Scientist: A tyrosine stands out on this target, in a loop right after a histidine that ends a helix. The target is a nucleotide-binding universal stress protein of the UspA family, from Desulfofustis, and the binder is a 64-residue minibinder. Here are both chains.
Target sequence: MVEVKKILACIDLSDYSEEVLDYAITLARMFRAEVVIINVINKREIDAISMAGQHYPELVNVATYMQRTKADRRSRIETLLDSVFAGNGIGIAIRIQAGVPFEEILLAINEEKVDLVVLGNKGRTNLARTLLGSHAEKVFRHSPVPVLNVRNRQKFAAAAERRSR
Starting binder: MSLLDKKMRTELVKAEYEGEEVDAILMIPENGDEPIEVVIFINGEAKLVERKEIKVIEFLGEKR
The tyrosine is Y56 and the histidine H55. What holds the binder there?

Colleague: Mostly T10 and L12 on the binder's first strand, I25 on its second, and K63 on its fifth. T10 hydrogen-bonds to H55 and Y56, and K63 hydrogen-bonds to the backbone of H55. Nearby, binder residues L3, L4, M8, M27 and V39 cover a greasy helix face around the target's A48 and M51, while E37 forms a salt bridge with the target's R44. Treat all of this, structures and binding effects alike, as a model's reasonable guesswork, not as measurement.

Scientist: Take that design as the parent. Is binding preserved, improved or reduced by a candidate with L3K, R9K, T10->F and D23E together?

Colleague: Reduced, by prediction, so the parent stays. In the parent, L3 rests on A48, T10 bonds to and packs against H55 and Y56, R9 only grazes H55, and D23 has no steady contact. The candidate's placement is too uncertain to read new contacts. Charged K3 facing a greasy alanine is one plausible problem, but the four mutations aren't separated.

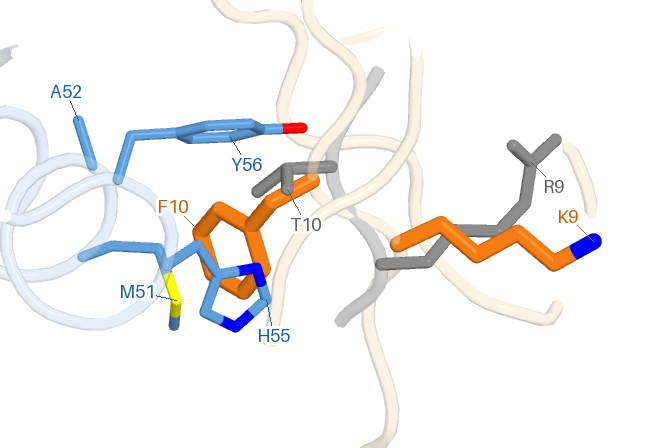
T10->F and R9->K laid onto the parent's pose, with old side chains gray, new ones orange, and target residues M51, A52, H55 and Y56 blue. These views use one predicted model apiece and draw its polar contacts as dashes; the text goes by what most predictions agree on, which may be fewer bonds.

Scientist: Is a candidate with S2->D, M8->P, T10->L and K63->H worth synthesizing for tighter binding?

Colleague: No, it is predicted to bind far worse, and the parent is kept. S2 lightly touches the target's K43 and D47, M8 covers M51, and T10 and K63 both hold H55 and Y56. None of these contacts can be placed with confidence in the candidate. Leucine can't replace threonine's side-chain hydrogen bonds, which may contribute, though the blame can't be assigned within the group.

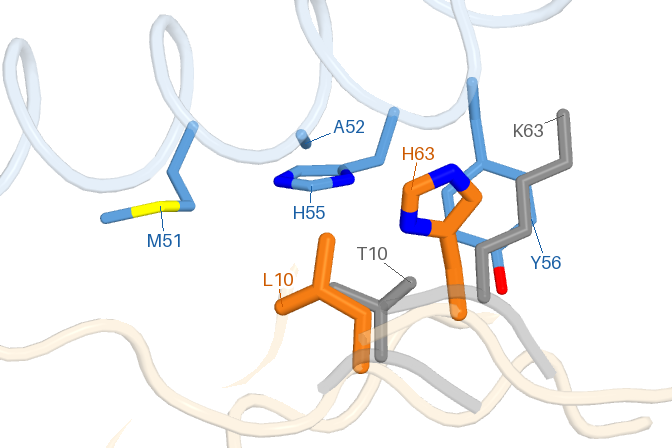
T10->L and K63->H, shown with target residues M51, A52, H55 and Y56.

Scientist: I'm worried A46->S might wreck binding. Should I be?

Colleague: No, predicted binding is about the same, so the parent doesn't change. A46 sits on strand four and packs against the target's Y65. S46 still comes near Y65, but more loosely. Serine is nearly as small as alanine, which probably explains why so little changes.

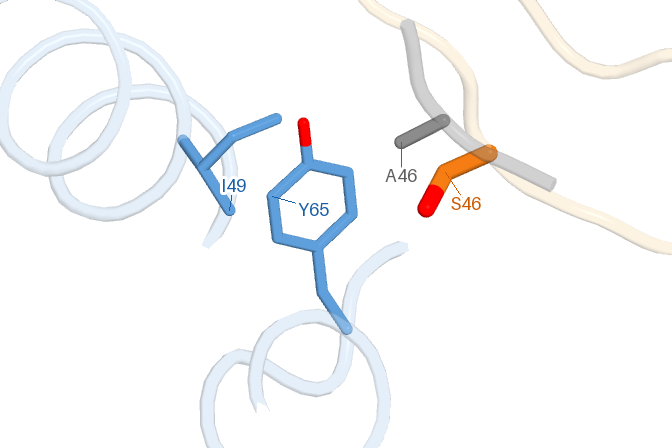
A46->S on strand four, with target residues I49 and Y65.

Scientist: What does R9->T do on its own: preserve, improve or reduce binding?

Colleague: Reduce it, according to the prediction; R9 stays in the parent. This first-strand arginine only brushes H55, and the threonine version has no reliable placement. Losing a long, positively charged side chain may matter, but such a light contact doesn't fully explain the drop.

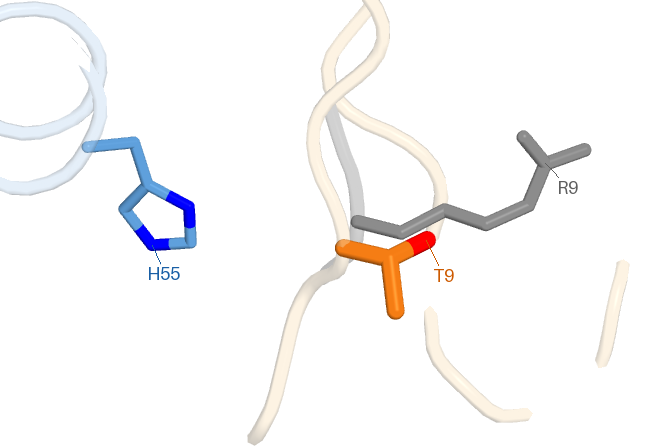
R9->T on the first strand, beside target residue H55.

Scientist: Would you make a candidate combining L12->V, G44->P, E45->S and K63->E?

Colleague: Probably not; weaker binding is predicted, and the parent carries on. L12 packs on Y56 and L59 and gives a backbone hydrogen bond to Y56. G44's backbone bonds to the target's R68, E45 lies close to that arginine, and K63 holds H55 and Y56. The candidate's own contacts are unresolved. Proline has no backbone N-H to offer, a possible handicap at position 44, but any of the four could be responsible.

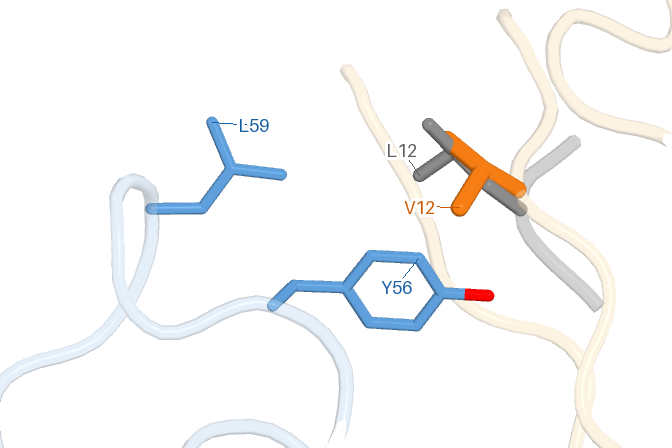
L12->V on the first strand, with target residues Y56 and L59.

Scientist: Should I worry about E11->Y, M27->S, E45->S and E50->K in one candidate?

Colleague: Yes, binding is predicted to worsen, so none of them is carried forward. M27, on strand two, covers A48 and M51. E11 grazes Y56, E45 grazes R68, and E50 has no steady contact. The new arrangement can't be read reliably. Small, polar S27 would probably cover that greasy patch less well, but the group doesn't isolate its effect.

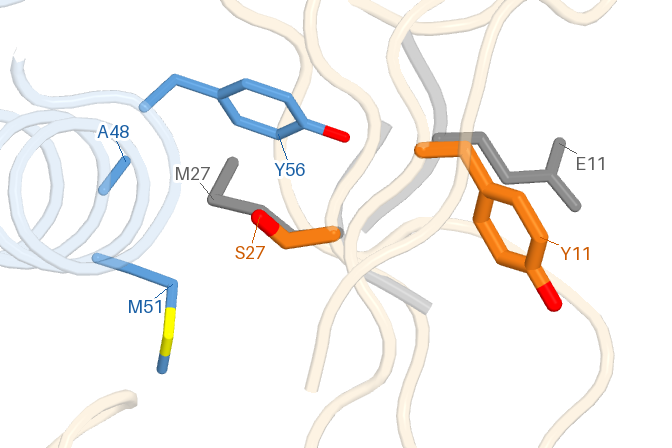
M27->S and E11->Y, with target residues A48, M51 and Y56.

Scientist: Next is N31->D, in a loop. Preserved, improved or reduced?

Colleague: Improved, as predicted, and D31 joins the parent. Neither N31 nor D31 steadily touches the target. Elsewhere, M27 now reaches A52 and E37 packs on A48, while L12 loses its backbone hydrogen bond to Y56 and L48 loses A48. Those mixed shifts don't explain the gain; an effect within the binder is possible.

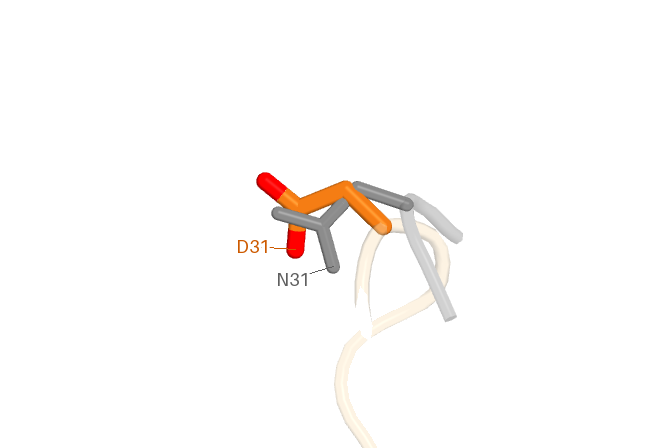
N31->D in its loop, with no target residue close enough to be drawn.

Scientist: With D31 in place, is a candidate carrying L3->M, L12->M, E37->M and E45->Y worth making?

Colleague: No, it is expected to bind far worse, and the D31 parent stands. L3 rests on D47 and A48, but M3 only skims R44. M12 still packs on Y56, M37 on A48, and Y45 on R68. What disappears at position 45 is a salt bridge with R68. Removing two acidic side chains near the target's arginines may hurt, though this group alone can't prove it.

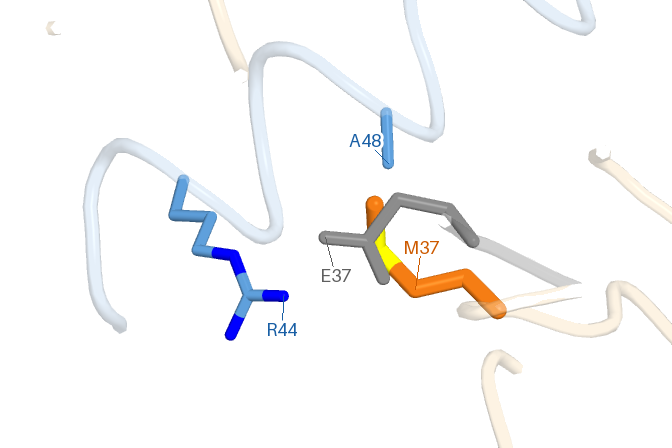
E37->M on strand three, with target residues R44 and A48.

Scientist: I'm worried T10->D might wreck binding. Is that justified?

Colleague: Yes, a large loss is predicted, so T10 remains. It hydrogen-bonds to H55 and Y56 and packs on both; D10 has no dependable placement. This is a single mutation, so the loss belongs to position 10. Threonine offers both a hydroxyl and a small greasy methyl, and aspartate's negative charge is probably a poor substitute.

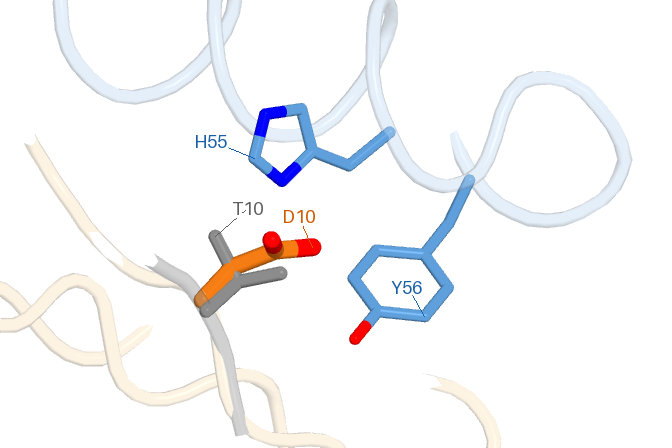
T10->D laid onto the parent's pose, with target residues H55 and Y56.

Scientist: And E45->Y by itself: is binding preserved, improved or reduced?

Colleague: Reduced, in the prediction, and E45 is retained. Both residues pack on R68, but only glutamate also makes a salt bridge with it. Since the packing survives, the missing negative charge is the likelier reason for the loss.

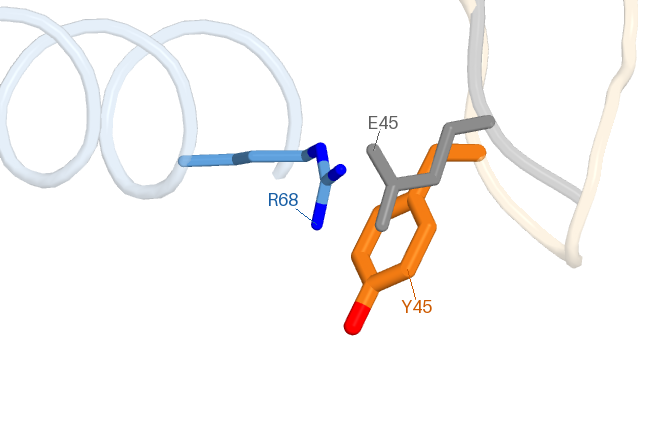
E45->Y on strand four, beside target residue R68.

Scientist: Is L12->M alone worth synthesizing?

Colleague: Probably not; it is predicted to bind worse, so L12 stays. M12 still packs on Y56, yet contacts elsewhere shift: E37 loses A48, V39 loses I49 and K63 loses H55, while L48 gains A48 and I49. Methionine is more flexible than leucine and may hold its neighbors less firmly.

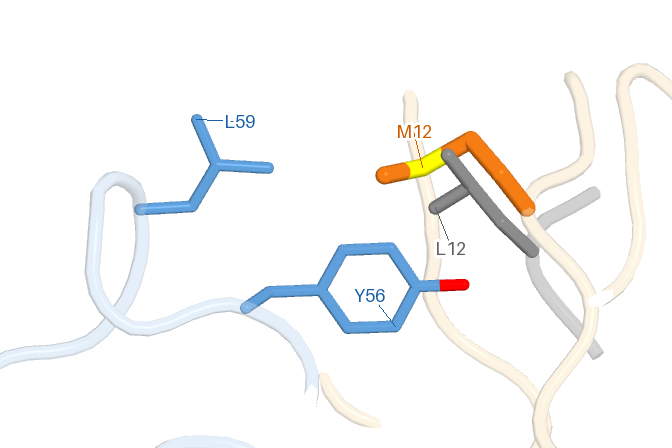
L12->M on the first strand, with target residues Y56 and L59.

Scientist: Should K63->N worry me?

Colleague: Yes, the prediction is for much weaker binding, and the parent keeps K63. That lysine, on strand five, hydrogen-bonds to the backbone of H55 and packs on H55 and Y56. N63 can't be placed with confidence. Asparagine is shorter and uncharged, so it probably can't do the same job.

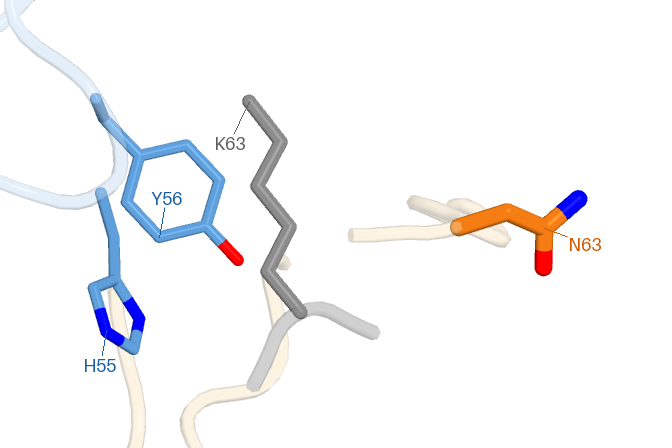
K63->N laid onto the parent's pose, with target residues H55 and Y56.

Scientist: What about K6->R, V13->T, D23->E and I57->L together? Which way does binding go?

Colleague: Improved, as modelled, and all four join D31 in the parent. None of the original residues steadily touches the target; of the new ones, only E23 does, lightly, at L59. Elsewhere, L3 gains M51, E37 gains packing on R44, and V39 regains A48. E23's longer side chain may help it reach L59, but which mutation drives the improvement remains unknown.

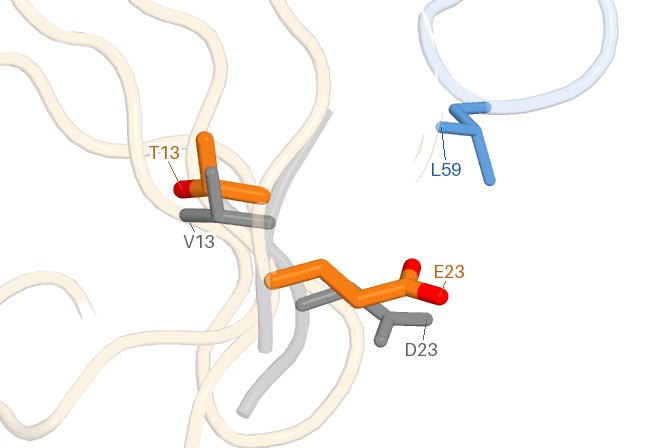
D23->E and V13->T, with target residue L59.

Scientist: On this new parent, is I36->V worth making if I want tighter binding?

Colleague: Probably not; predicted binding is about the same, so I36 stays. Either residue, on strand three, only skims R44. The two are similar greasy side chains, and with so little contact the small trim probably has little to affect.

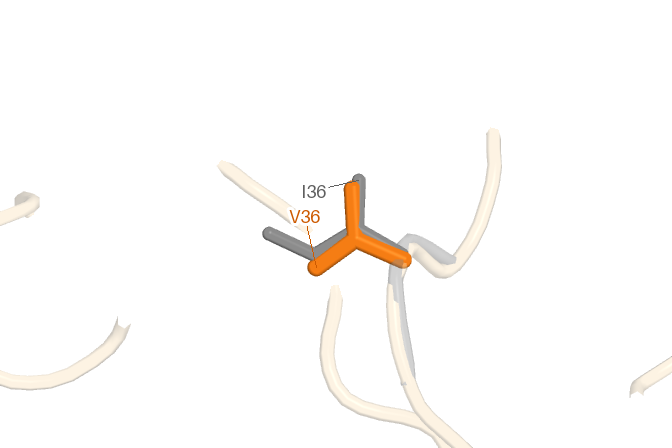
I36->V on strand three, with no target residue close enough to be drawn.

Scientist: I25->L looks just as mild. Should I be worried?

Colleague: Yes, a large loss is predicted, so I25 is kept. I25, on strand two, packs on A52 and Y56; L25 keeps A52 but loses Y56. T10 also loses its hydrogen bond to Y56 and its packing there. The two side chains are equal in size but branch differently, so shape probably matters here.

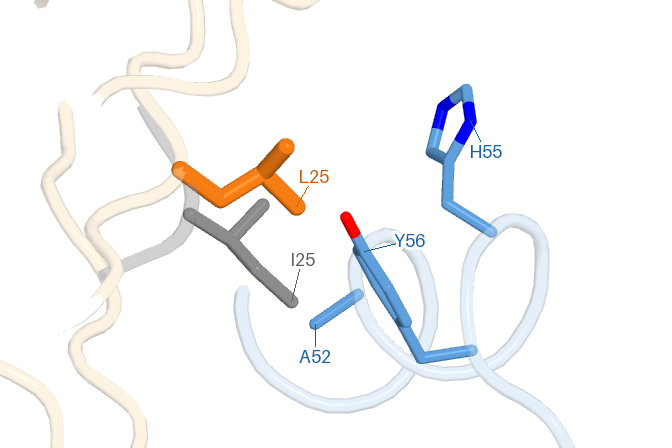
I25->L on strand two, with target residues A52, H55 and Y56.

Scientist: Does R64->H preserve, improve or reduce binding?

Colleague: Preserve it, more or less, by prediction; the parent is unchanged. R64 lies in the loop at the binder's end and only grazes H55, as does H64. That contact is light in both versions, so the exact side chain probably counts for little.

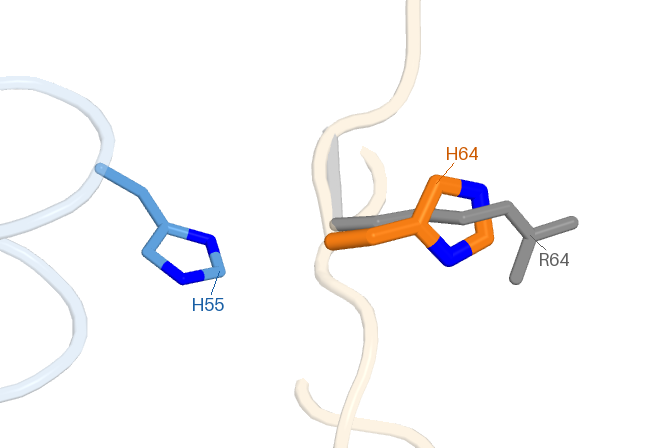
R64->H at the binder's end, beside target residue H55.

Scientist: Is F41->V, on strand three, worth synthesizing for tighter binding?

Colleague: Yes, likely: binding is predicted to improve, and V41 enters the parent. F41 packs on L59 and V60, while V41 touches them only lightly. In exchange, T10 gains a backbone hydrogen bond to Y56, E23 packs on L59, and V39 reaches A52. The smaller side chain may let its neighbors settle closer.

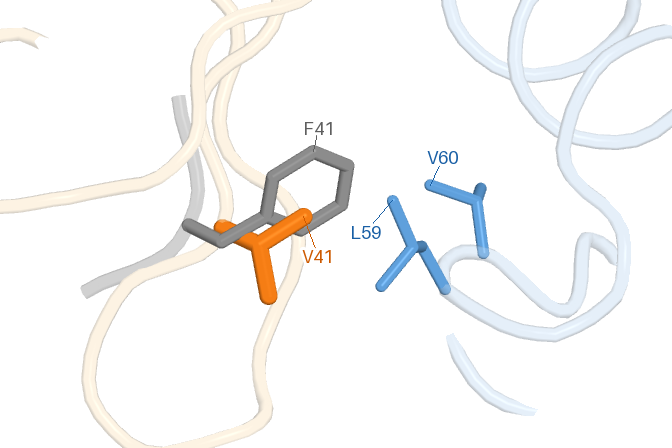
F41->V on strand three, with target residues L59 and V60.

Scientist: With V41 in place, would S2->D, G44->Y, G61->V and E62->V together wreck binding?

Colleague: They are predicted to weaken it, so the V41 parent stays. S2 hydrogen-bonds to D47; D2 instead forms a salt bridge with K43 but puts like charge near D47. Y44 loses the backbone hydrogen bond to R68, V61 loses a light touch on Y56, and V62 keeps one. K63 also loses its hold on H55, and the backbone bond to Y56 passes from T10 to L12. Repulsion at D47 may contribute, but the mutations aren't separated.

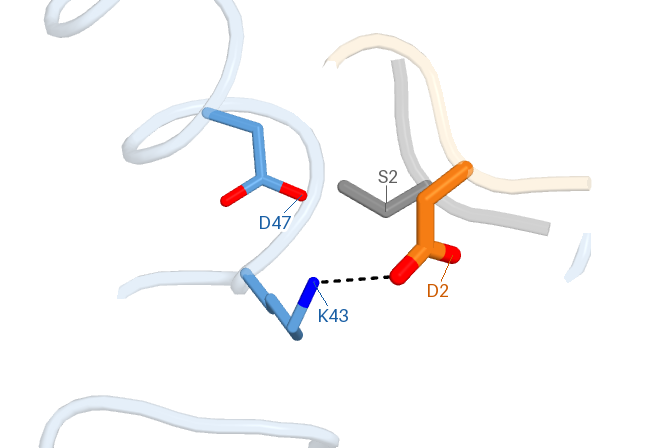
S2->D near the binder's start, with target residues K43 and D47.

Scientist: And L4->F: preserved, improved or reduced?

Colleague: Preserved, roughly, in the prediction, so L4 stays. L4 packs on D47 and M51; larger F4 also reaches S50 and Q54. Meanwhile G44 loses its backbone hydrogen bond to R68. The added packing and that loss may offset each other.

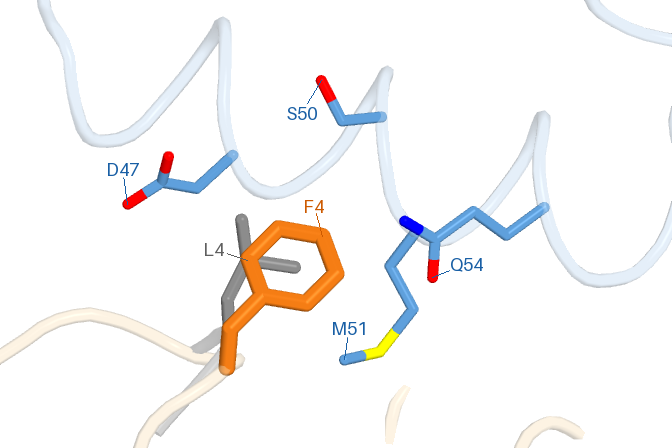
L4->F in the first loop, with target residues D47, S50, M51 and Q54.

Scientist: So which design comes out on top?

Colleague: The V41 parent, which also carries R6, T13, E23, D31 and L57. It is predicted to bind far better than the starting design. Whether it truly binds is unknown.
Best design: MSLLDRKMRTELTKAEYEGEEVEAILMIPEDGDEPIEVVIVINGEAKLVERKEIKVLEFLGEKR

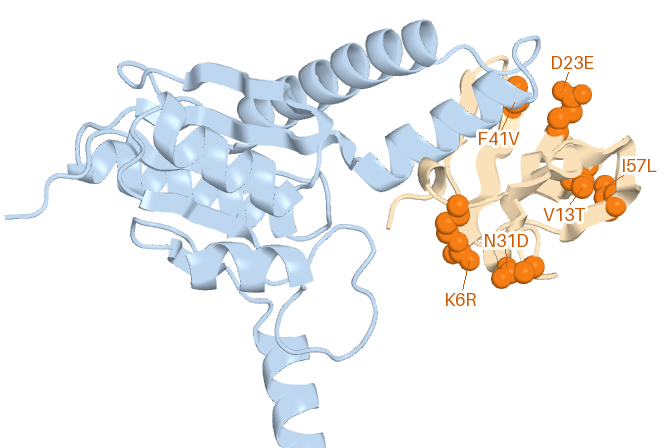
The whole final complex, target pale blue and binder pale orange, with side chains that differ from the start as orange spheres.

Scientist: What does this target want from a binder, then?

Colleague: Around H55 and Y56, the predictions favor threonine at 10, a long, positively charged lysine at 63, and isoleucine at 25. Single changes to T10->D, K63->N and I25->L each bring large predicted losses. Leucine at 12 is also favored over methionine. R9 is worth keeping, though its light contact doesn't say why.

Over A48, M51 and A52, the modelled interface uses greasy side chains at 3, 4, 8, 27 and 39. Position 4 accepts leucine or phenylalanine. Polar or charged replacements at 3 and 27 appear only in losing groups, so the case against them is suggestive.

Near the target's arginines, acidic side chains look useful: E45 by R68, supported by a single mutation, and E37 by R44, where the evidence is less direct. In the final model E50 also pairs with R44. Near L59 and V60, valine at 41 is favored over bulky phenylalanine.

Positions 36, 46 and 64 tolerate the mild mutations tried. And D31 shows that a residue needn't touch the target to improve predicted binding. The main things to avoid are a negative charge at 10, a short side chain at 63, and trading away E45's charge for an aromatic ring.